# Minibinder variants against a DUF4115 domain-containing protein

The target is a DUF4115 domain-containing protein from the Burkholderia cepacia complex.

Target sequence: MAAGQSMIELKVKQDCWFSVRDKNGKELFSALVRAGETKQVAGDGPFKVTIGNKAGLDTVAFDGKPVDPAKYSAARGNVARFTLP

Starting binder: NNEAEEEAKAKAEIIRLFTVMFTTIKDDVKEGASKEDIEESIKDLVTTVMKYAKKVKGFAKKIAVLILKSFAKDMPGYYSVAKKDVKEFIKNN

Modelled complex:
Amino acid sequence: MAAGQSMIELKVKQDCWFSVRDKNGKELFSALVRAGETKQVAGDGPFKVTIGNKAGLDTVAFDGKPVDPAKYSAARGNVARFTLP
Amino acid sequence: NNEAEEEAKAKAEIIRLFTVMFTTIKDDVKEGASKEDIEESIKDLVTTVMKYAKKVKGFAKKIAVLILKSFAKDMPGYYSVAKKDVKEFIKNN
């Protein structure tokens, strides 16, 4: 991880699709995260984050701090879309 | 042999990814997510799944067919959107 970069950490209890784009729209990650895995993505914020099957989401952390669940739980449906920070 | 086994695993993982994404979009439709959000998720599905499928020789066409048949069957109101996204992916890749 380069100096000055931020880290997003995702923990899931069911298989989730996880997608992260950086401040320039560059895809940093887009793949399945399997149940019980922890996935870390580093890059230059702000980030656009998409989590498919959000019912399977356990936790999201940004630079070691828990993300308020309100950021990803308020929308209808099973896809969460939000920015970090 | 190891090459055939690794290819089969790659195909299985692509199908698993598709299944999670497609099921999630179906859930969004049932739960009243906006058309804009659903269409964005369809584009994410097409681009992500086709990107991985393209890495397996001869598999991208099979996956494009799977995507379109699945939308035609389970989400026919979004078939045209999925078809447009598949065509755009093929044109640009």

Nothing here is measured in a lab: every structure and outcome is a computed prediction.

## Asp28→Leu + Thr48→Trp

In the starting binder, the first reference, Asp28 on helix 1 rests against target Gly77 and Val79 and hydrogen-bonds to the backbone of Asn78 and Val79. Binder Thr48 on helix 2 hydrogen-bonds to target Ser30.

Following these changes, the target is predicted to be bound less well. Trp48 adds contact with target Trp17 and Glu27, but Leu28 has no polar group for the target's backbone. Lost hydrogen bonds may outweigh the added packing. Neither change is kept.

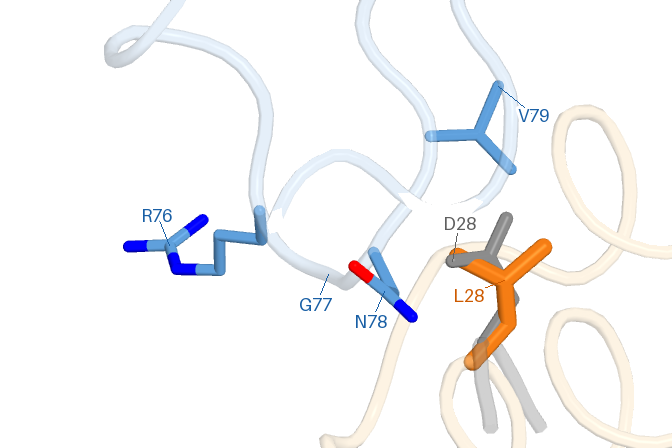
Asp28→Leu beside target Arg76 to Val79, with the old side chain in gray, the new one in orange and target residues in blue. Here and below, any dashes link polar atoms that lie close in one sampled model; a bond that most other predictions lack is treated as absent in the text.

## Asp28→Ser + Tyr79→Ala

Binder Asp28 again faces the target's Gly77 to Val79 backbone, while binder Tyr79 on helix 4 has no lasting target contact.

Benchmarked against the reference, this variant ranks higher for predicted binding. Ser28 retains the hydrogen bond to target Asn78, and Ala79 stays off the interface. Binder Leu17 now reaches target Trp17, and binder Asp37 forms a salt bridge with target Arg81. A small hydroxyl may suit this close approach to the backbone, though Ala79 could contribute indirectly. This variant becomes the reference.

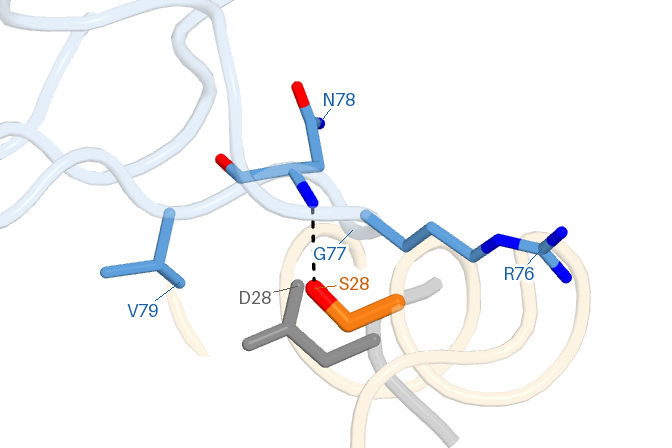
Asp28→Ser beside target Arg76, Gly77, Asn78 and Val79.

## Val20→Glu + Tyr52→Leu

Binder Val20 on helix 1 sits against target Asp15 and Leu32. Binder Tyr52 on helix 2 hydrogen-bonds to the backbone of target Ser30.

If both changes are introduced, binding is expected to weaken sharply. Glu20 gains a hydrogen bond to target Asn53, while Leu52 loses touch with the target. Placing a carboxylate between an acid and a leucine is a plausible cost. The reference stands.

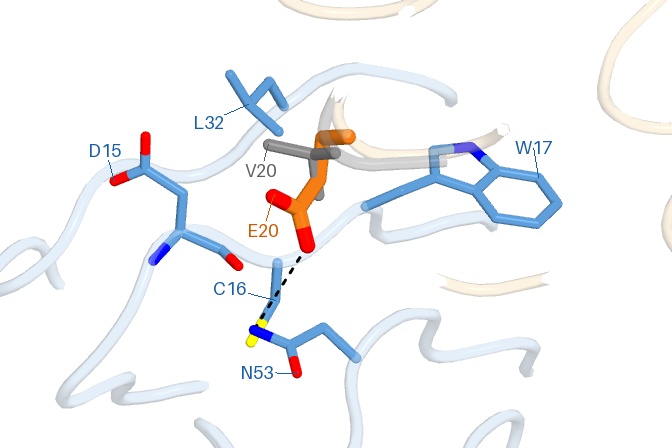
Val20→Glu among target Asp15, Trp17, Leu32 and Asn53.

## Leu17→Ile + Glu40→Arg

Binder Leu17 on helix 1 touches target Trp17 and Leu32, and binder Glu40 on helix 2 forms a salt bridge with target Arg81.

Following these changes, predicted binding is about as good as the reference's. Ile17 holds only the Trp17 contact, and Arg40 lies against Arg81 despite their like charges. Binder Asp44 still pairs with that arginine, which may cushion the reversal. Neither change is kept.

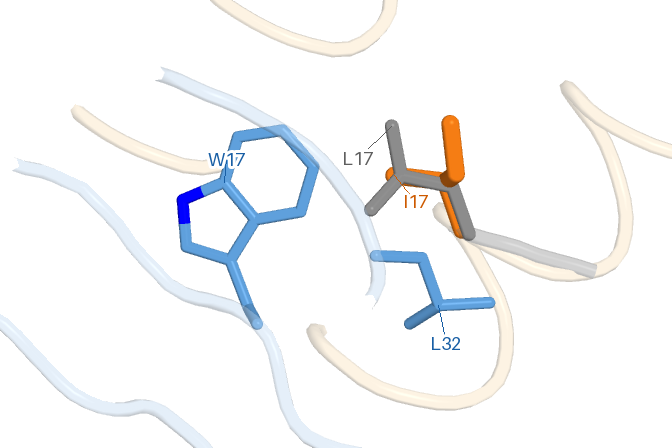
Leu17→Ile beside target Trp17 and Leu32.

## Glu31→Val + Ser41→Asp

Binder Glu31 on helix 1 rests on target Gly77, and binder Ser41 on helix 2 hydrogen-bonds to target Arg81.

Benchmarked against the reference, the variant ranks lower for predicted binding. Val31 only grazes the target's loop. Asp41 touches target Val79 and pairs with Arg81, but binder Asp37 loses its own salt bridge there. The new acid may merely displace a neighbor, leaving the lost loop contact uncompensated. Both changes are dropped.

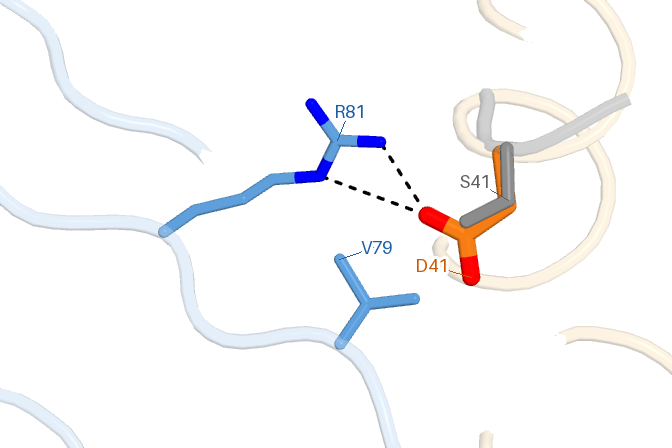
Ser41→Asp beside target Val79 and Arg81.

## Val20→Ala + Ser28→Gln

Binder Val20 contacts target Asp15 and Leu32, while binder Ser28 touches target Gly77 and bonds to the Asn78 backbone.

With these changes in place, modelled binding falls steeply. Ala20 hardly reaches Leu32, and Gln28 trades the loop contacts for target Val79. Between them, binder Thr24 loses its hold on target Asn53. One side chain seems too short and the other too long to seat helix 1. The reference stands.

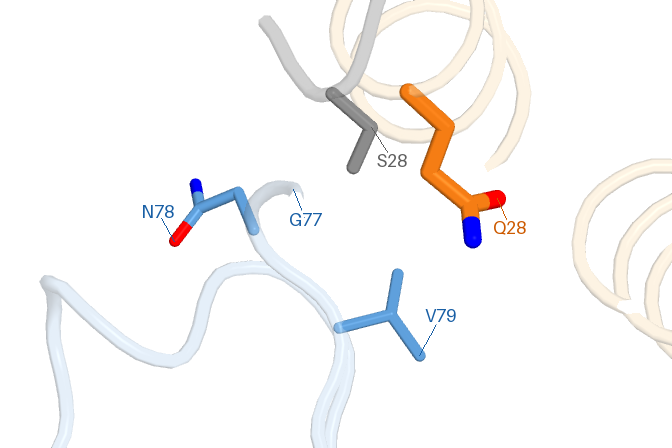
Ser28→Gln beside target Gly77, Asn78 and Val79.

## Glu13→Asn + Tyr52→Trp

Binder Glu13 on helix 1 forms a salt bridge with target Arg34, and binder Tyr52 bonds to the backbone of target Ser30.

Following these changes, the target is expected to be bound about equally well. Asn13 hydrogen-bonds to Arg34, while Trp52 preserves the backbone bond and adds contact with target Ala31. Both keep their partners, which likely explains the tie. Neither is carried forward.

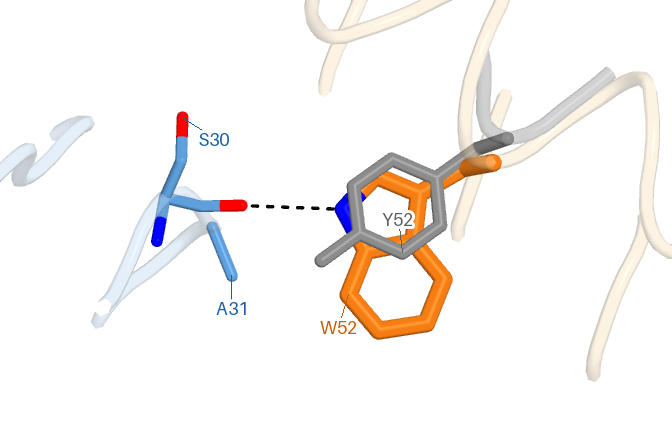
Tyr52→Trp beside target Ser30 and Ala31.

## Arg16→Phe + Glu31→Ser

Binder Arg16 on helix 1 pairs with target Asp15 and lies against Leu32 and the like-charged Arg34. Binder Glu31 touches target Gly77.

Benchmarked against the reference, this variant is predicted to bind less well. Phe16 touches the same residues without a salt bridge, and binder Glu13 loses its pairing with Arg34. Ser31 exchanges packing for a hydrogen bond to the Gly77 backbone. A nonpolar ring may fit poorly among these charges, though either change could be responsible. Both are dropped.

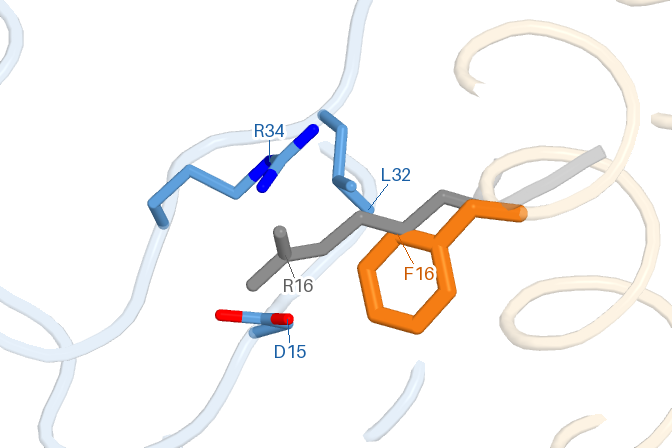
Arg16→Phe beside target Asp15, Leu32 and Arg34.

## Lys51→Met + Tyr52→Ser

On helix 2, binder Lys51 forms a salt bridge with target Glu27, and binder Tyr52 bonds to the target's Ser30 backbone.

If both are replaced, binding is expected to stay about the same. Neither Met51 nor Ser52 holds a lasting target contact, so the original bonds appear dispensable. This also points to Glu20, more than Leu52, as the likely liability in that earlier pair. The reference stands.

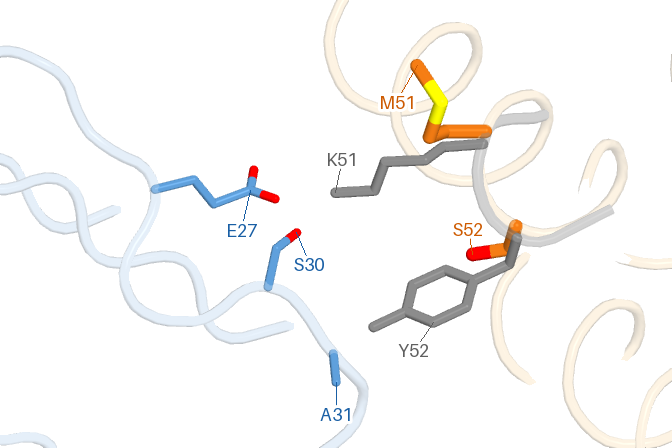
Lys51→Met + Tyr52→Ser near target Glu27, Ser30 and Ala31.

## Gly32→Ala + Ala33→Val

Both positions lie in the binder loop after helix 1. Gly32 grazes target Arg76, and Ala33 grazes Arg76 and Gly77.

Following these changes, predicted binding is weaker. Ala32 still only brushes Arg76 and Val33 presses against it, but binder Ser28 loses contact with target Gly77. Added bulk or the loss of a flexible glycine may shift how the two loops meet. Neither change is kept.

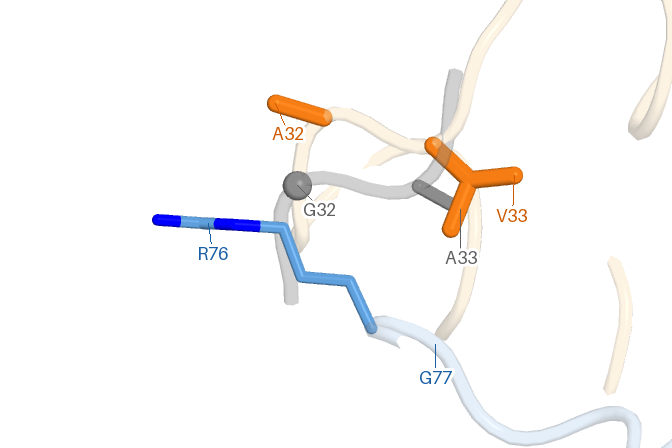
Gly32→Ala + Ala33→Val beside target Arg76 and Gly77.

## Glu31→Lys + Tyr52→Lys

Binder Glu31 lies on target Gly77, and binder Tyr52 bonds to the backbone of target Ser30.

Benchmarked against the reference, the variant ranks level for predicted binding. Lys31 still covers Gly77, and Lys52 keeps the backbone bond while touching target Ala31. At position 31, reach seems to matter more than the sign of the charge. The reference stands.

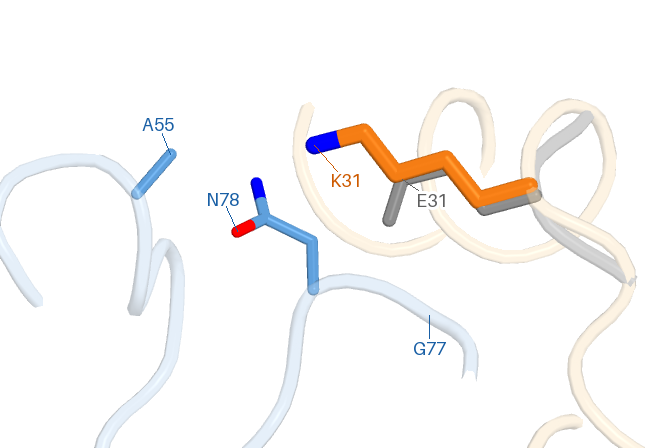
Glu31→Lys near target Ala55, Gly77 and Asn78.

## Ala33→Val + Asp44→Leu

Binder Ala33 brushes target Arg76 and Gly77. Binder Asp44 on helix 2 rests on target Trp17 and forms a salt bridge with Arg81.

If these changes are introduced, binding is predicted to become much weaker. Val33 again meets Arg76, while Leu44 gives up both partners for target Thr50. The drop exceeds that of the other Val33 variant, suggesting that the acid at 44 matters. Both changes are dropped.

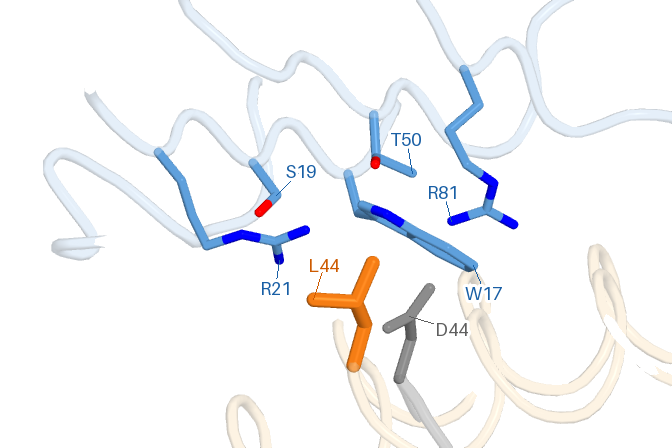
Asp44→Leu near target Trp17, Thr50 and Arg81.

## Glu31→Gln + Asp37→Glu

Binder Glu31 touches target Gly77, and binder Asp37 on helix 2 pairs with target Arg81.

Following these changes, the target is predicted to be bound better. Gln31 stays on Gly77 and adds a hydrogen bond to the Asn78 backbone. Glu37 keeps the salt bridge and also lies along Arg81, and binder Thr48 gains contact with target Trp17. An amide can donate hydrogen bonds and a longer acid reaches farther, so either change may help. This variant becomes the reference.

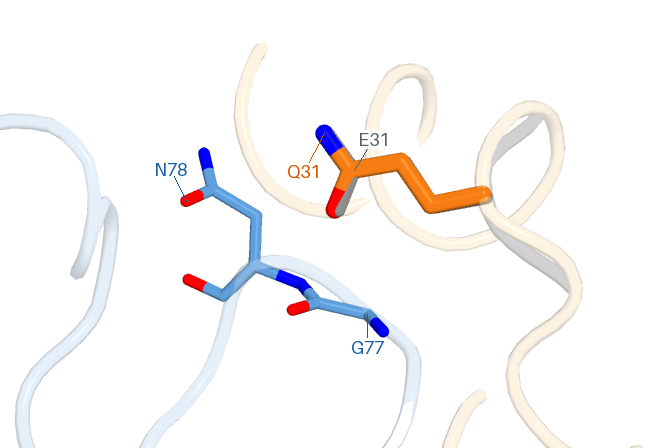
Glu31→Gln beside target Gly77 and Asn78.

## Asp27→Asn + Lys51→Glu

Binder Asp27 on helix 1 touches target Asn78, and binder Lys51 pairs with target Glu27.

Benchmarked against the new reference, this variant ranks about equally for predicted binding. Asn27 only skims Asn78, and Glu51 has no lasting partner. Even charge reversal at 51 is tolerated here, again suggesting that its salt bridge adds little. Neither change is kept.

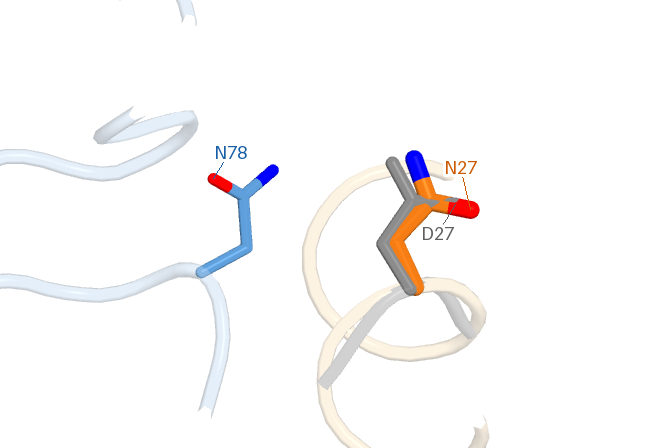
Asp27→Asn beside target Asn78.

## Glu37→Ile + Glu40→His

Binder Glu37 and Glu40 both lie against target Arg81 and form salt bridges with it.

If both are replaced, predicted binding weakens greatly. Ile37 merely brushes target Ala75 and Val79. His40 hydrogen-bonds to Arg81, but binder Ser41 no longer does. Since Arg40 is tolerated in an earlier variant, the likely cost is losing Glu37 or removing both acids together. The reference stands.

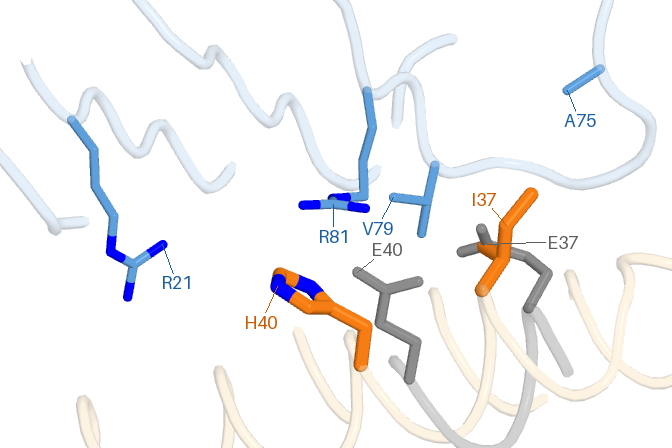
Glu37→Ile + Glu40→His near target Ala75, Val79 and Arg81.

## Asp27→Pro + Lys51→Leu

Binder Asp27 rests on target Asn78, and binder Lys51 forms its salt bridge with target Glu27.

Following these changes, the target is expected to be bound far less well. Neither new residue holds a target contact, and binder Ser28 lets go of target Gly77 and Asn78. With other replacements at 51 tolerated, proline is the likelier cause: it lacks the backbone NH that a helix needs. Both changes are dropped.

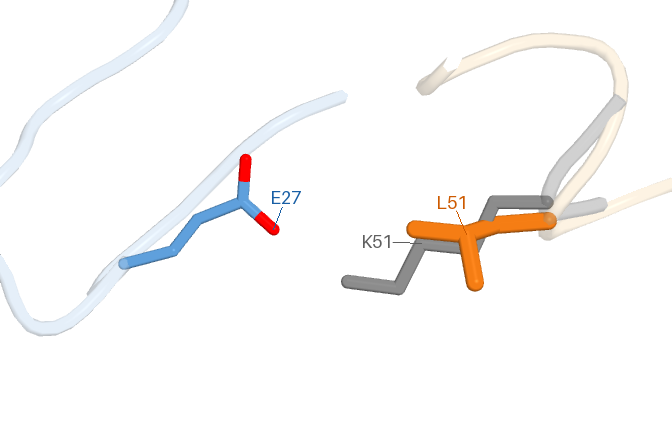
Lys51→Leu near target Glu27.

## Glu40→Gly + Asp44→Gly

Binder Glu40 and Asp44 both pair with target Arg81, and Asp44 also touches target Trp17.

Benchmarked against the reference, the variant ranks far lower for predicted binding. The glycines scarcely reach the target, both salt bridges vanish, and binder Thr48 leaves Trp17. Glycine may also destabilize helix 2. The reference stands.

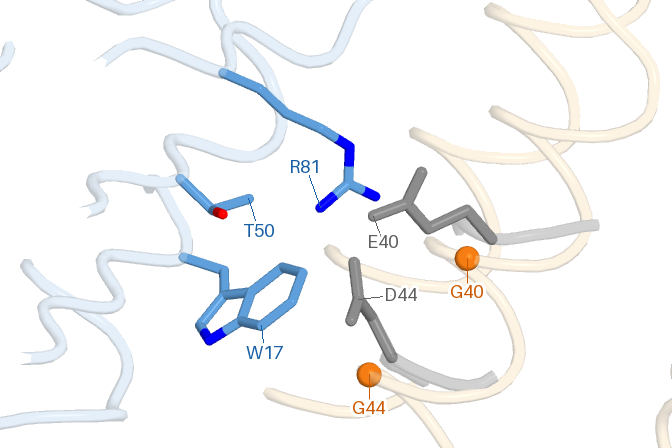
Glu40→Gly + Asp44→Gly near target Trp17, Thr50 and Arg81.

## Ala33→Gln + Asp44→Gln

Binder Ala33 skims target Arg76 and Gly77, while binder Asp44 contacts target Trp17 and Arg81.

If these changes are introduced, binding is expected to weaken. Gln33 bonds to the backbone of target Arg76 and Val79, and Gln44 stays on Trp17 while bonding to target Thr50 and Arg81. These additions may not repay the lost charge at 44 and the contacts shed by binder Leu17, Asp27 and Ser28. Neither change is kept.

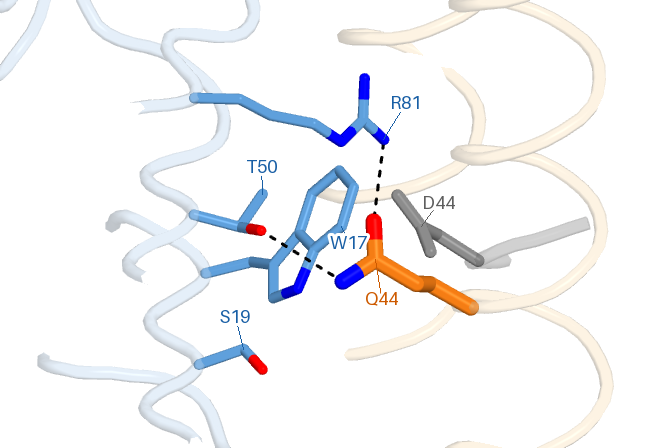
Asp44→Gln near target Trp17, Thr50 and Arg81.

## Val20→Leu + Ala33→Gly

Binder Val20 sits against target Asp15, Cys16 and Leu32, and binder Ala33 lightly touches target Arg76 and Gly77.

Following these changes, predicted binding is poorer. Leu20 additionally reaches target Trp17, but binder Leu17 and Thr48 both lose that ring. Gly33 still only brushes the target. The larger leucine may crowd the site, or glycine may loosen the binder's loop. The reference stands.

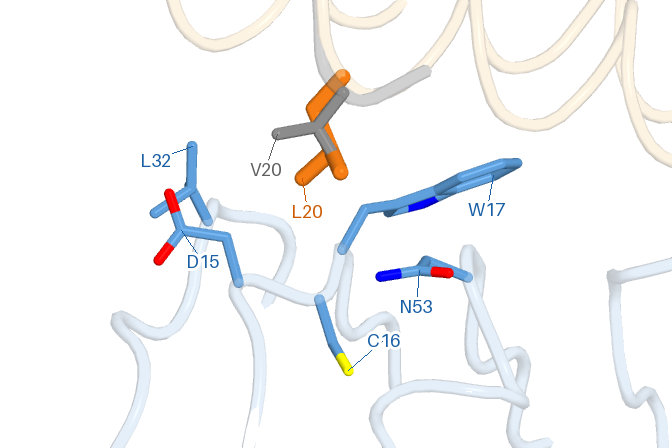
Val20→Leu among target Asp15, Cys16, Trp17 and Leu32.

## The final design and what the target wants

The best design carries Asp28→Ser + Tyr79→Ala + Glu31→Gln + Asp37→Glu. It ranks far above the start for predicted binding, and its interface is modelled with confidence.

Final binder: NNEAEEEAKAKAEIIRLFTVMFTTIKDSVKQGASKEEIEESIKDLVTTVMKYAKKVKGFAKKIAVLILKSFAKDMPGYASVAKKDVKEFIKNN

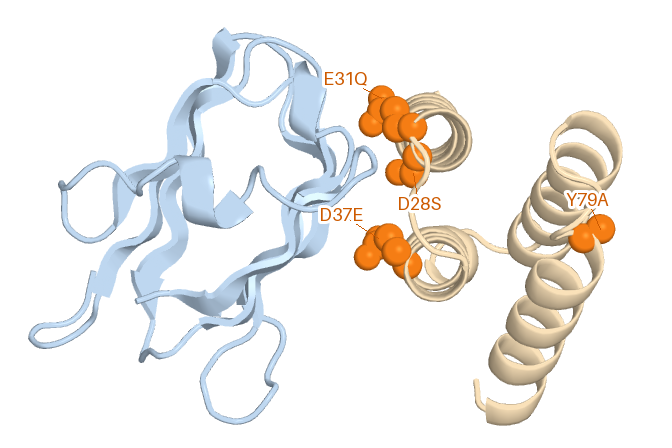
The final complex, with the target in pale blue, the binder in pale orange and side chains that differ from the start as orange spheres.

Because the changes come in pairs, preferences at single positions remain inferences. On binder helix 1, the predictions favor nonpolar Leu17, Val20 and Met21 over the patch around target Trp17 and Leu32, flanked by Arg16. Valine's size seems to suit position 20, as variants with a smaller, larger or acidic residue all fare worse. Neutral polar side chains are favored against the target's loops: binder Thr24 bonds to the Asn53 backbone, and the small Ser28 and longer Gln31 to that of Asn78.

On helix 2, the predictions favor acids around target Arg81, especially binder Glu37 and Asp44, supported by Glu40 and Ser41. Binder positions 13, 51 and 52 appear more permissive.

The predictions disfavor removing the acid at 44, stripping several acids from around Arg81, enlarging position 28, putting proline in helix 1 and altering the binder's Gly32–Ala33 loop. New contacts seem to offer little when they displace existing ones.